Side-chain chemistry at a minibinder interface with an archaeal nucleotidyltransferase domain

The site on this archaeal nucleotidyltransferase domain-containing protein poses a problem of mixed chemistry. Nonpolar side chains on its helices and an adjoining loop lie among lysines and acidic residues, so a binder must cover greasy surface while accommodating charges of both signs. Every statement about binding here is inferred from computed structures, and nothing has been measured.

Target sequence: MKSEIKILKLLLSNKEEVFTIKKIAERTGINYRIAYEKIKSLEKENLVKATKTGNTKICKFTNKFDKKVFEAEYERRLDLFKKNKDFLVLYKMLSELNFPFIVLLFGSYAKGKATKHSDIDLLVVCEGKREHKIQEIFDLFPLKIHPTFTKFEDFMKMLKTKEFSVVLEAVKNNIILVGIEDYYRLIENAE

Starting binder: GREFRRQVELNRRLQRALGDPRLSEPLRAFIRALLELFEEDPAAATNLARRGAEKLQRLVDEANQ

Co-folded model of the target and the binder:
Amino acid sequence: MKSEIKILKLLLSNKEEVFTIKKIAERTGINYRIAYEKIKSLEKENLVKATKTGNTKICKFTNKFDKKVFEAEYERRLDLFKKNKDFLVLYKMLSELNFPFIVLLFGSYAKGKATKHSDIDLLVVCEGKREHKIQEIFDLFPLKIHPTFTKFEDFMKMLKTKEFSVVLEAVKNNIILVGIEDYYRLIENAE
Amino acid sequence: GREFRRQVELNRRLQRALGDPRLSEPLRAFIRALLELFEEDPAAATNLARRGAEKLQRLVDEANQ
Repeated sequence: MKSEIKILKLLLSNKEEVFTIKKIAERTGINYRIAYEKIKSLEKENLVKATKTGNTKICKFTNKFDKKVFEAEYERRLDLFKKNKDFLVLYKMLSELNFPFIVLLFGSYAKGKATKHSDIDLLVVCEGKREHKIQEIFDLFPLKIHPTFTKFEDFMKMLKTKEFSVVLEAVKNNIILVGIEDYYRLIENAE
Repeated sequence: GREFRRQVELNRRLQRALGDPRLSEPLRAFIRALLELFEEDPAAATNLARRGAEKLQRLVDEANQ
């Protein structure tokens, strides 16, 4: 896996954490000089914003709609599938639906802290008329799923208000099961 | 051993089930996804199918009412 993708994976998995270049290097296992060079490259592509604070730079992901971001998200999803094949099966079932929707895994499973008693927290963004087809899949699946359905318009409204909500909870810490590119199209336009 | 035989038998049953026109589309999707997983990881596919067997039967019974 390329160093730039490792850095993006780290930032995408820890959106609320403050990162210096040193911290990124330590967390990814990348040599400091290489991490510094890759962060500069990502900054030139507007994928990371580095803000000077004292004698250090604080690095943040920019929510840019970009192929490298999708690659990092695909890798994050693949890591979930390797760890738990139940999610791979769920993904395959959902992928047979032929209309646009987004499914975000959040809560304990997205944080890597789930127990066998934990429910699967999913945020589903779709047209209202499509909810029943998605729910039929959840009803059949042998794990306990707790879905929250929201319409695209309501998802966008909740992003813009920035008040506490299940939407903001899911955006802060998730694994995108379905609709990676569509998700970033929405997130980029919420600014 | 017994687990290998169980895996082979389950795979055969799942393949035959896809030929049944009475199955709902979500159930077909589940069976297709299980068969794909079976090629990659037969133990994981068998484990998930076993956990889903009771739920699958209940859905079939409800649809027949």

The 65-residue binder meets the target through its second and third helices. Residues numbered 85 and above belong to the target, and all others named belong to the binder. Each step is compared with the baseline, the best design so far.

1. K55H alters a helix 3 lysine that hydrogen-bonds to the backbone of D139 and F141 and rests against L140 and F141. The swap probably makes a better binder and enters the baseline. Histidine keeps the bond to D139 and lies against L140 and P142, while F30 leaves P142. A compact ring may suit this loop better than a long, flexible chain.

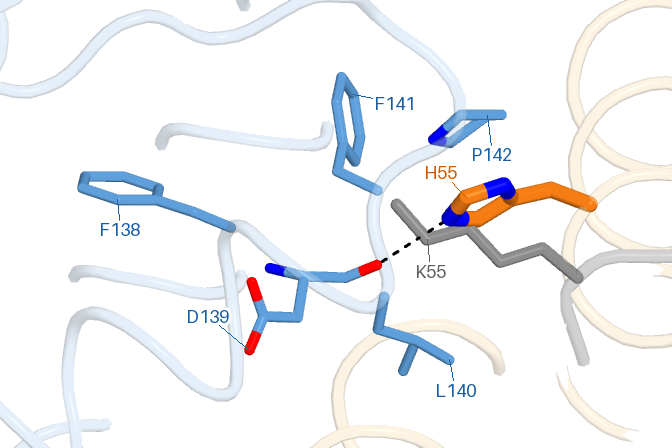
K55H beside target residues F138 to P142, with the old side chain gray, the new one orange and the target's residues blue. These views use one predicted model apiece and draw its polar contacts as dashes; the description keeps to bonds found in a majority of the models.

2. E36I replaces a helix 2 glutamate that lies along K92 and forms a salt bridge with it. With isoleucine present, the predicted hold is about the same, and the baseline stands. I36 still touches K92, suggesting that contact with the lysine's hydrocarbon stem can substitute for the charge pair.

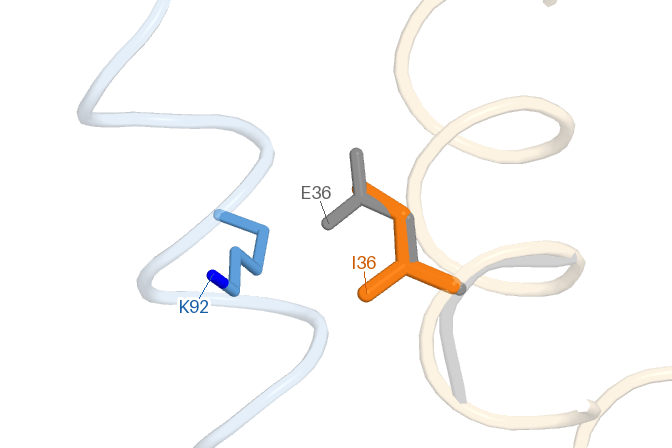
E36I beside the target's K92.

3. E40Y removes a salt bridge between the end of helix 2 and K85. Introducing it leaves the computed affinity essentially unchanged, so it is not kept. Tyrosine settles against L88 instead, perhaps an even trade.

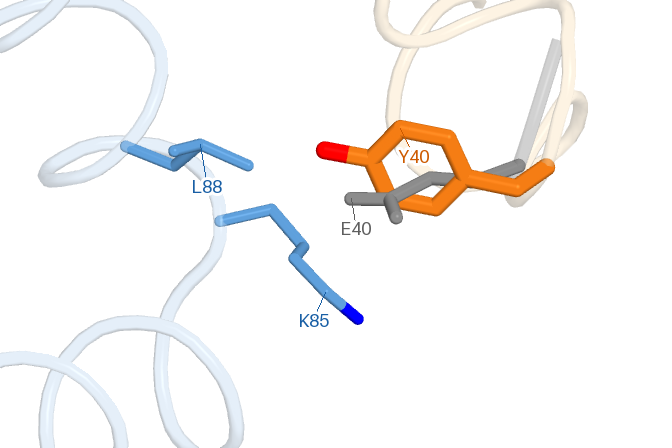
E40Y with the target's K85 and L88.

4. E36A+D41L changes the partner of K92 and a loop aspartate that pairs with K85 in the baseline. When both swaps are made, predicted binding drops sharply, and the pair is discarded. The new residues touch the same lysines without salt bridges, and the contacts of F30 with F141, L37 with V89 and L48 with D86 disappear. Losing both charge pairs may unsettle the interface, but neither swap can be blamed individually.

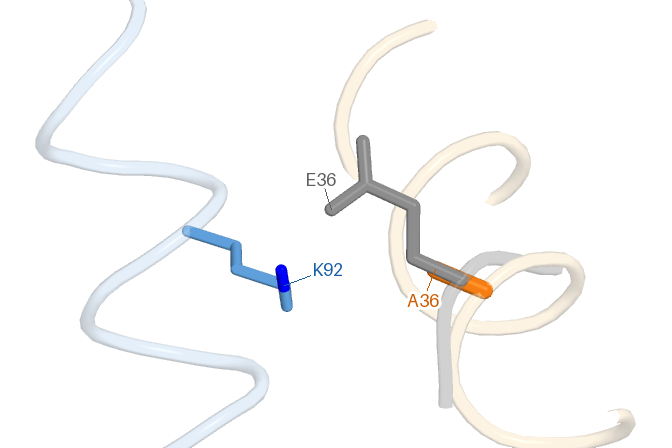
E36A beside the target's K92.

5. L37A shortens a helix 2 leucine lying against K85 and V89. The result is probably a much worse binder and is set aside. Alanine only grazes V89, and although D41 gains packing against K85, A29 loses M93. Leucine's reach seems necessary to cover this nonpolar patch.

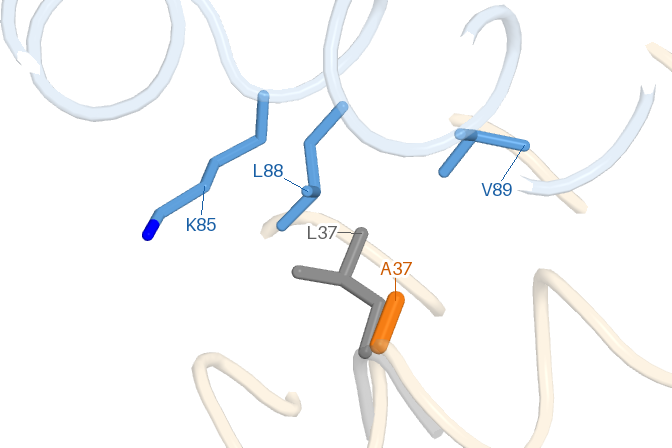
L37A with the target's K85, L88 and V89.

6. L48F enlarges a helix 3 leucine that touches D86, V89 and P142. With this swap, the modelled hold loosens greatly, and leucine stays. Phenylalanine retains those partners and adds F141, but F30 loses V89 and F141, and L27 loses L140. The ring appears to gain its contact by displacing its neighbours.

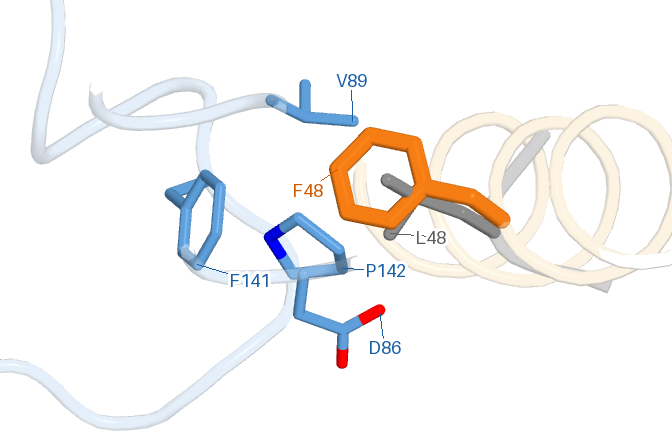
L48F among the target's D86, V89, F141 and P142.

7. E36Q turns the glutamate paired with K92 into an amide. Its introduction has little effect on predicted affinity, and the baseline is retained. Glutamine lies along K92 and hydrogen-bonds to it, again implying that the charge here is dispensable.

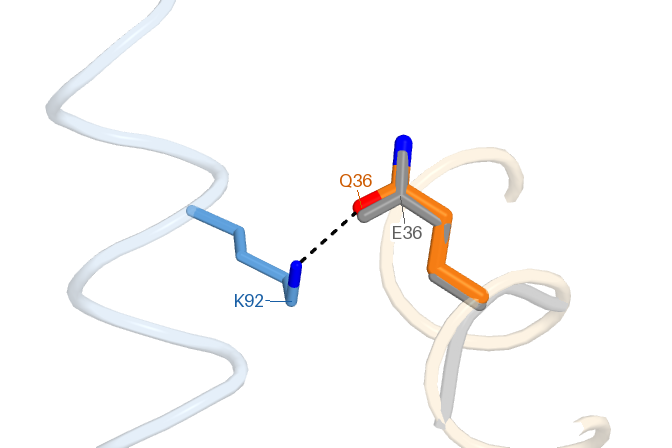
E36Q beside the target's K92.

8. A29N puts a polar group where a helix 2 alanine meets M93. Expected binding stays put, and the swap is not adopted. Asparagine contacts E96 instead, and F30 regains P142. E25 moves away from the like charge of E96, while P26 loses E136 and L27 loses L140. These gains and losses plausibly cancel.

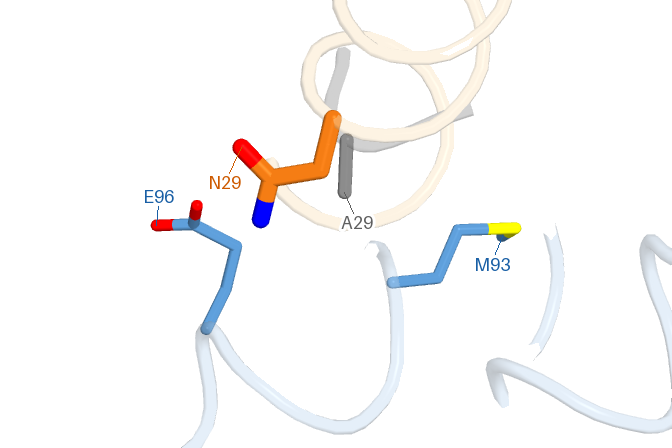
A29N with the target's M93 and E96.

9. A33G removes a helix 2 methyl group that sits against V89 and K92. This is probably a neutral change, so alanine remains. Glycine scarcely reaches V89, but F30 picks up P142, which may offset the small loss.

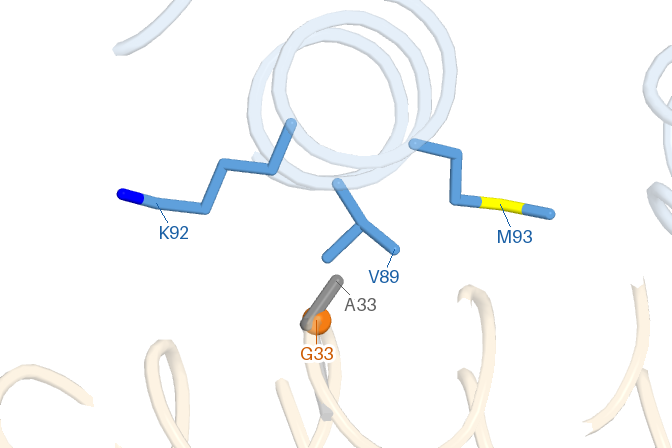
A33G facing the target's V89, K92 and M93.

10. A33D places an acid at that same position against V89 and K92. With aspartate present, the predicted hold is far weaker, and the swap is rejected. No reliable bound arrangement emerges, so new contacts cannot be assigned. A likely cost is burying a larger, charged group against V89, despite the nearby lysine.

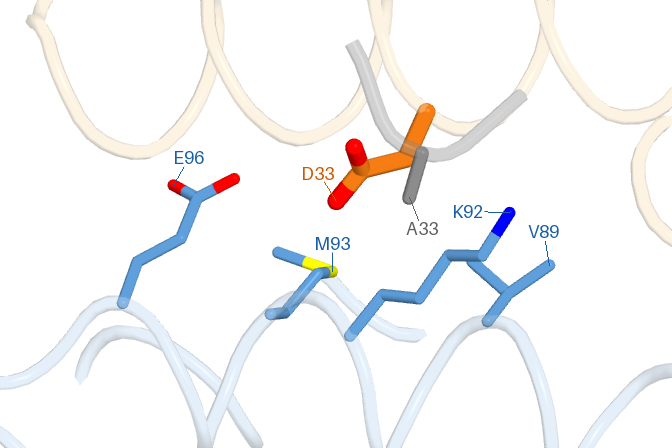
A33D with the target's V89, K92, M93 and E96.

11. E25D shortens a helix 2 glutamate lying near the like-charged E96. Introducing it leaves modelled affinity about level, and it is not carried forward. Aspartate has no persistent target contact, while P26 gains I137 and A29 gains E96. The original repulsion was probably mild.

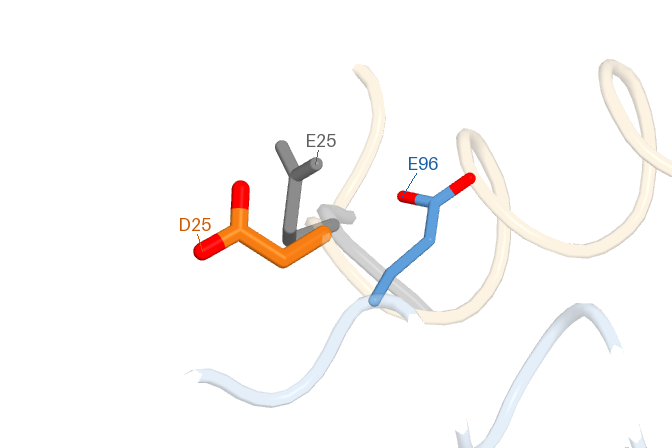
E25D and the target's E96.

12. A33V+L48V enlarges the alanine facing V89 and K92 and shortens the leucine touching D86, V89 and P142. Together, the swaps send predicted binding far down, and both are dropped. V33 adds M93, and V48 exchanges P142 for K85. Meanwhile L27 loses L140, A29 loses M93 and F30 loses F141. Crowding at 33, insufficient reach at 48 or both could be responsible.

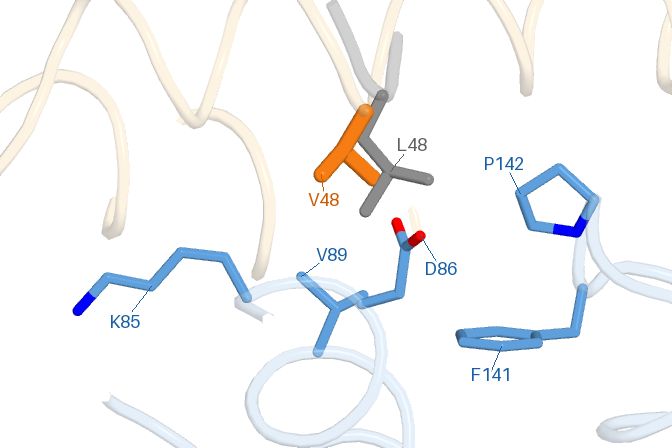
L48V with the target's K85, D86, V89, F141 and P142.

13. H55M replaces the histidine that bonds to the D139 backbone and touches L140 and P142. It probably gives a worse binder, so histidine stays. Methionine lies against L140, F141 and P142 without the hydrogen bond, and P26 takes over from L27 at L140. The original lysine had that bond and also trailed histidine, so a long, flexible chain may be the shared drawback.

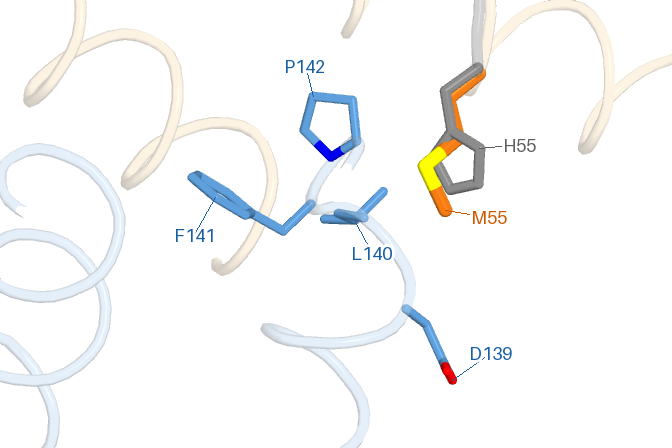
H55M along the target's D139, L140, F141 and P142.

14. G52D adds an acidic side chain to a helix 3 glycine that just brushes P142. With it, the computed hold loosens greatly, and glycine is kept. D52 and F30 now touch P142, but R51 no longer does, F30 loses F141, and the D41 salt bridge to K85 breaks. There seems to be little room for aspartate, and repulsion from D86 may add to the cost.

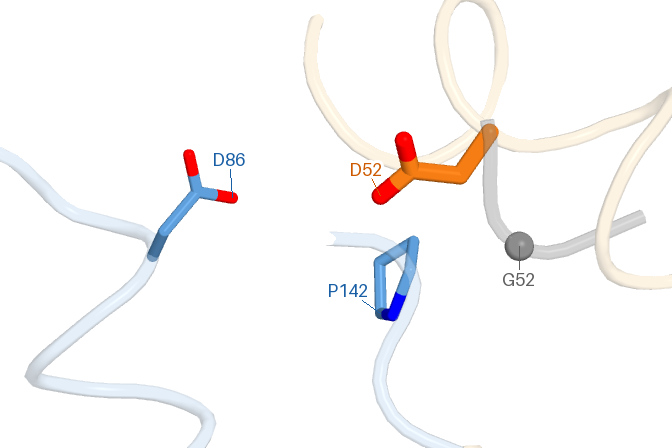
G52D with the target's D86 and P142.

15. L10A+S24E changes residues in helices 1 and 2, neither of which contacts the target consistently. Introducing the pair raises predicted affinity, and it joins K55H in the baseline. The new residues also lack lasting contacts, yet R22 now reaches E136, and L23 and P26 meet L140. E36 stops packing against K92 but keeps its salt bridge. The start of helix 2 may be repositioned, although the contacts do not show how, or which swap matters.

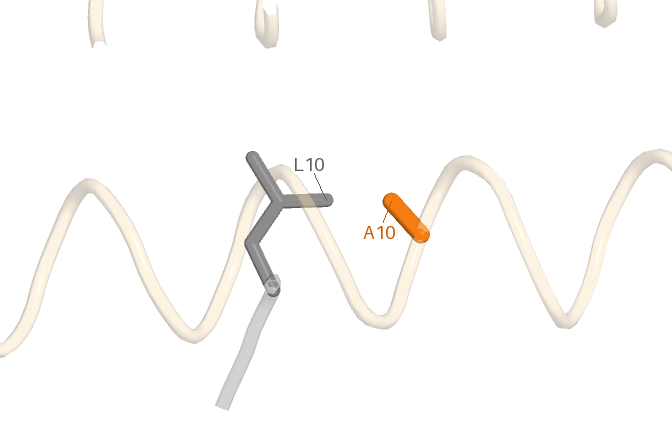
L10A, with the old binder laid onto the new pose and no target residue close enough to draw.

16. E9R+F30V alters a helix 1 glutamate with no stable target contact and a helix 2 phenylalanine spanning V89, M93, L140, F141 and P142. With both made, expected binding falls steeply, and the baseline stands. R9 finds no steady partner, and V30 keeps only M93 and L140. E36 packs against K92 again, but R22 loses E136, and L23 and L27 lose L140. The missing ring is the likelier cause, though its effect is not isolated.

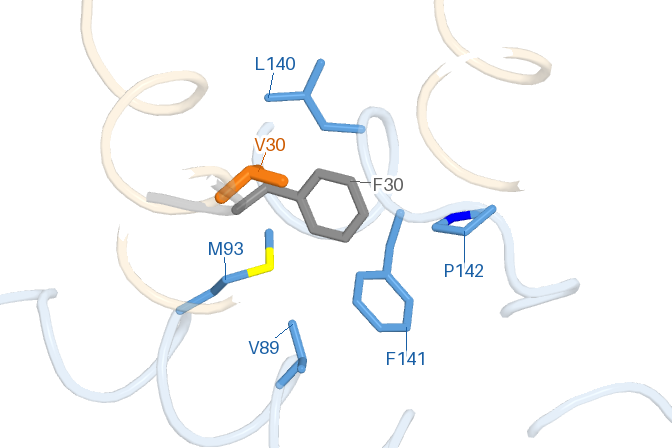
F30V among the target's V89, M93, L140, F141 and P142.

17. E36D+H55S shortens both the acid paired with K92 and the histidine contacting D139, L140 and P142. The combination is probably neutral and is not adopted. D36 keeps the salt bridge and packs against K92, whereas S55 touches only P142. The bond to D139 therefore seems expendable in a short residue, unless the swap at 36 compensates.

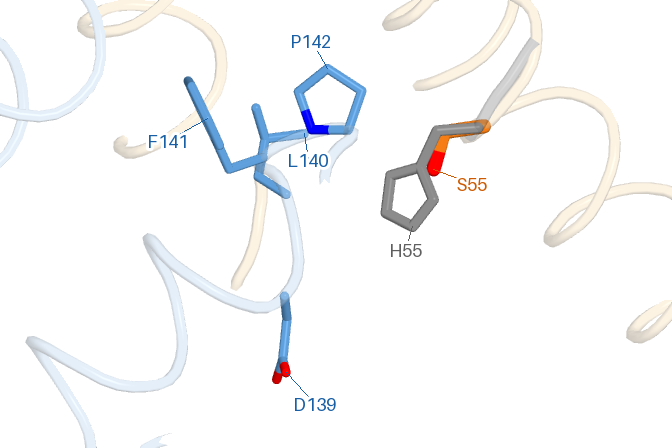
H55S beside the target's D139, L140, F141 and P142.

The best design overall comes from step 15 and carries L10A+S24E+K55H. It is predicted to bind far better than the starting design, with a confidently modelled interface.

Final binder: GREFRRQVEANRRLQRALGDPRLEEPLRAFIRALLELFEEDPAAATNLARRGAEHLQRLVDEANQ

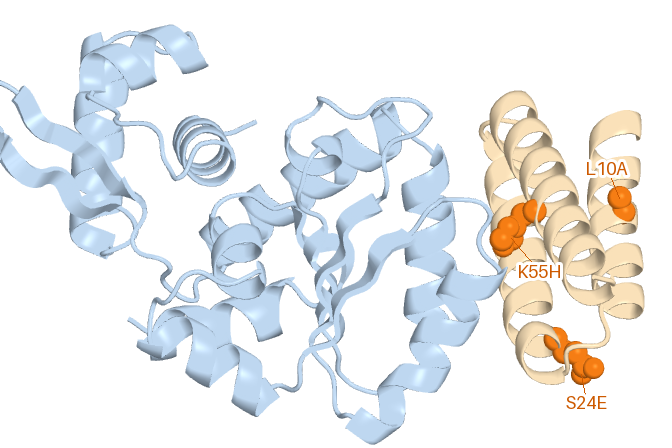
The final complex, with the target pale blue, the binder pale orange and the side chains that differ from the start as orange spheres.

For this target, the predictions favor a closely fitted nonpolar centre over V89, M93 and the L140 to P142 stretch. Binder positions 37 and 48 are best served by leucine, and position 30 probably needs its aromatic ring. Position 33 suits alanine or glycine, and position 52 prefers glycine to aspartate. Histidine is favored over lysine or methionine at 55, while L23, P26, L27 and L56 help cover L140. Around this centre, the binder's R32, E36, D41 and R51 pair with the target's E96, K92, K85 and D86, respectively. The edge tolerates the single swaps tried at 25, 29, 36 and 40, and residues without direct contact can still matter. The predictions argue against acids at 33 or 52, alanine at 37, a bulky ring at 48, and replacing both E36 and D41 with nonpolar residues.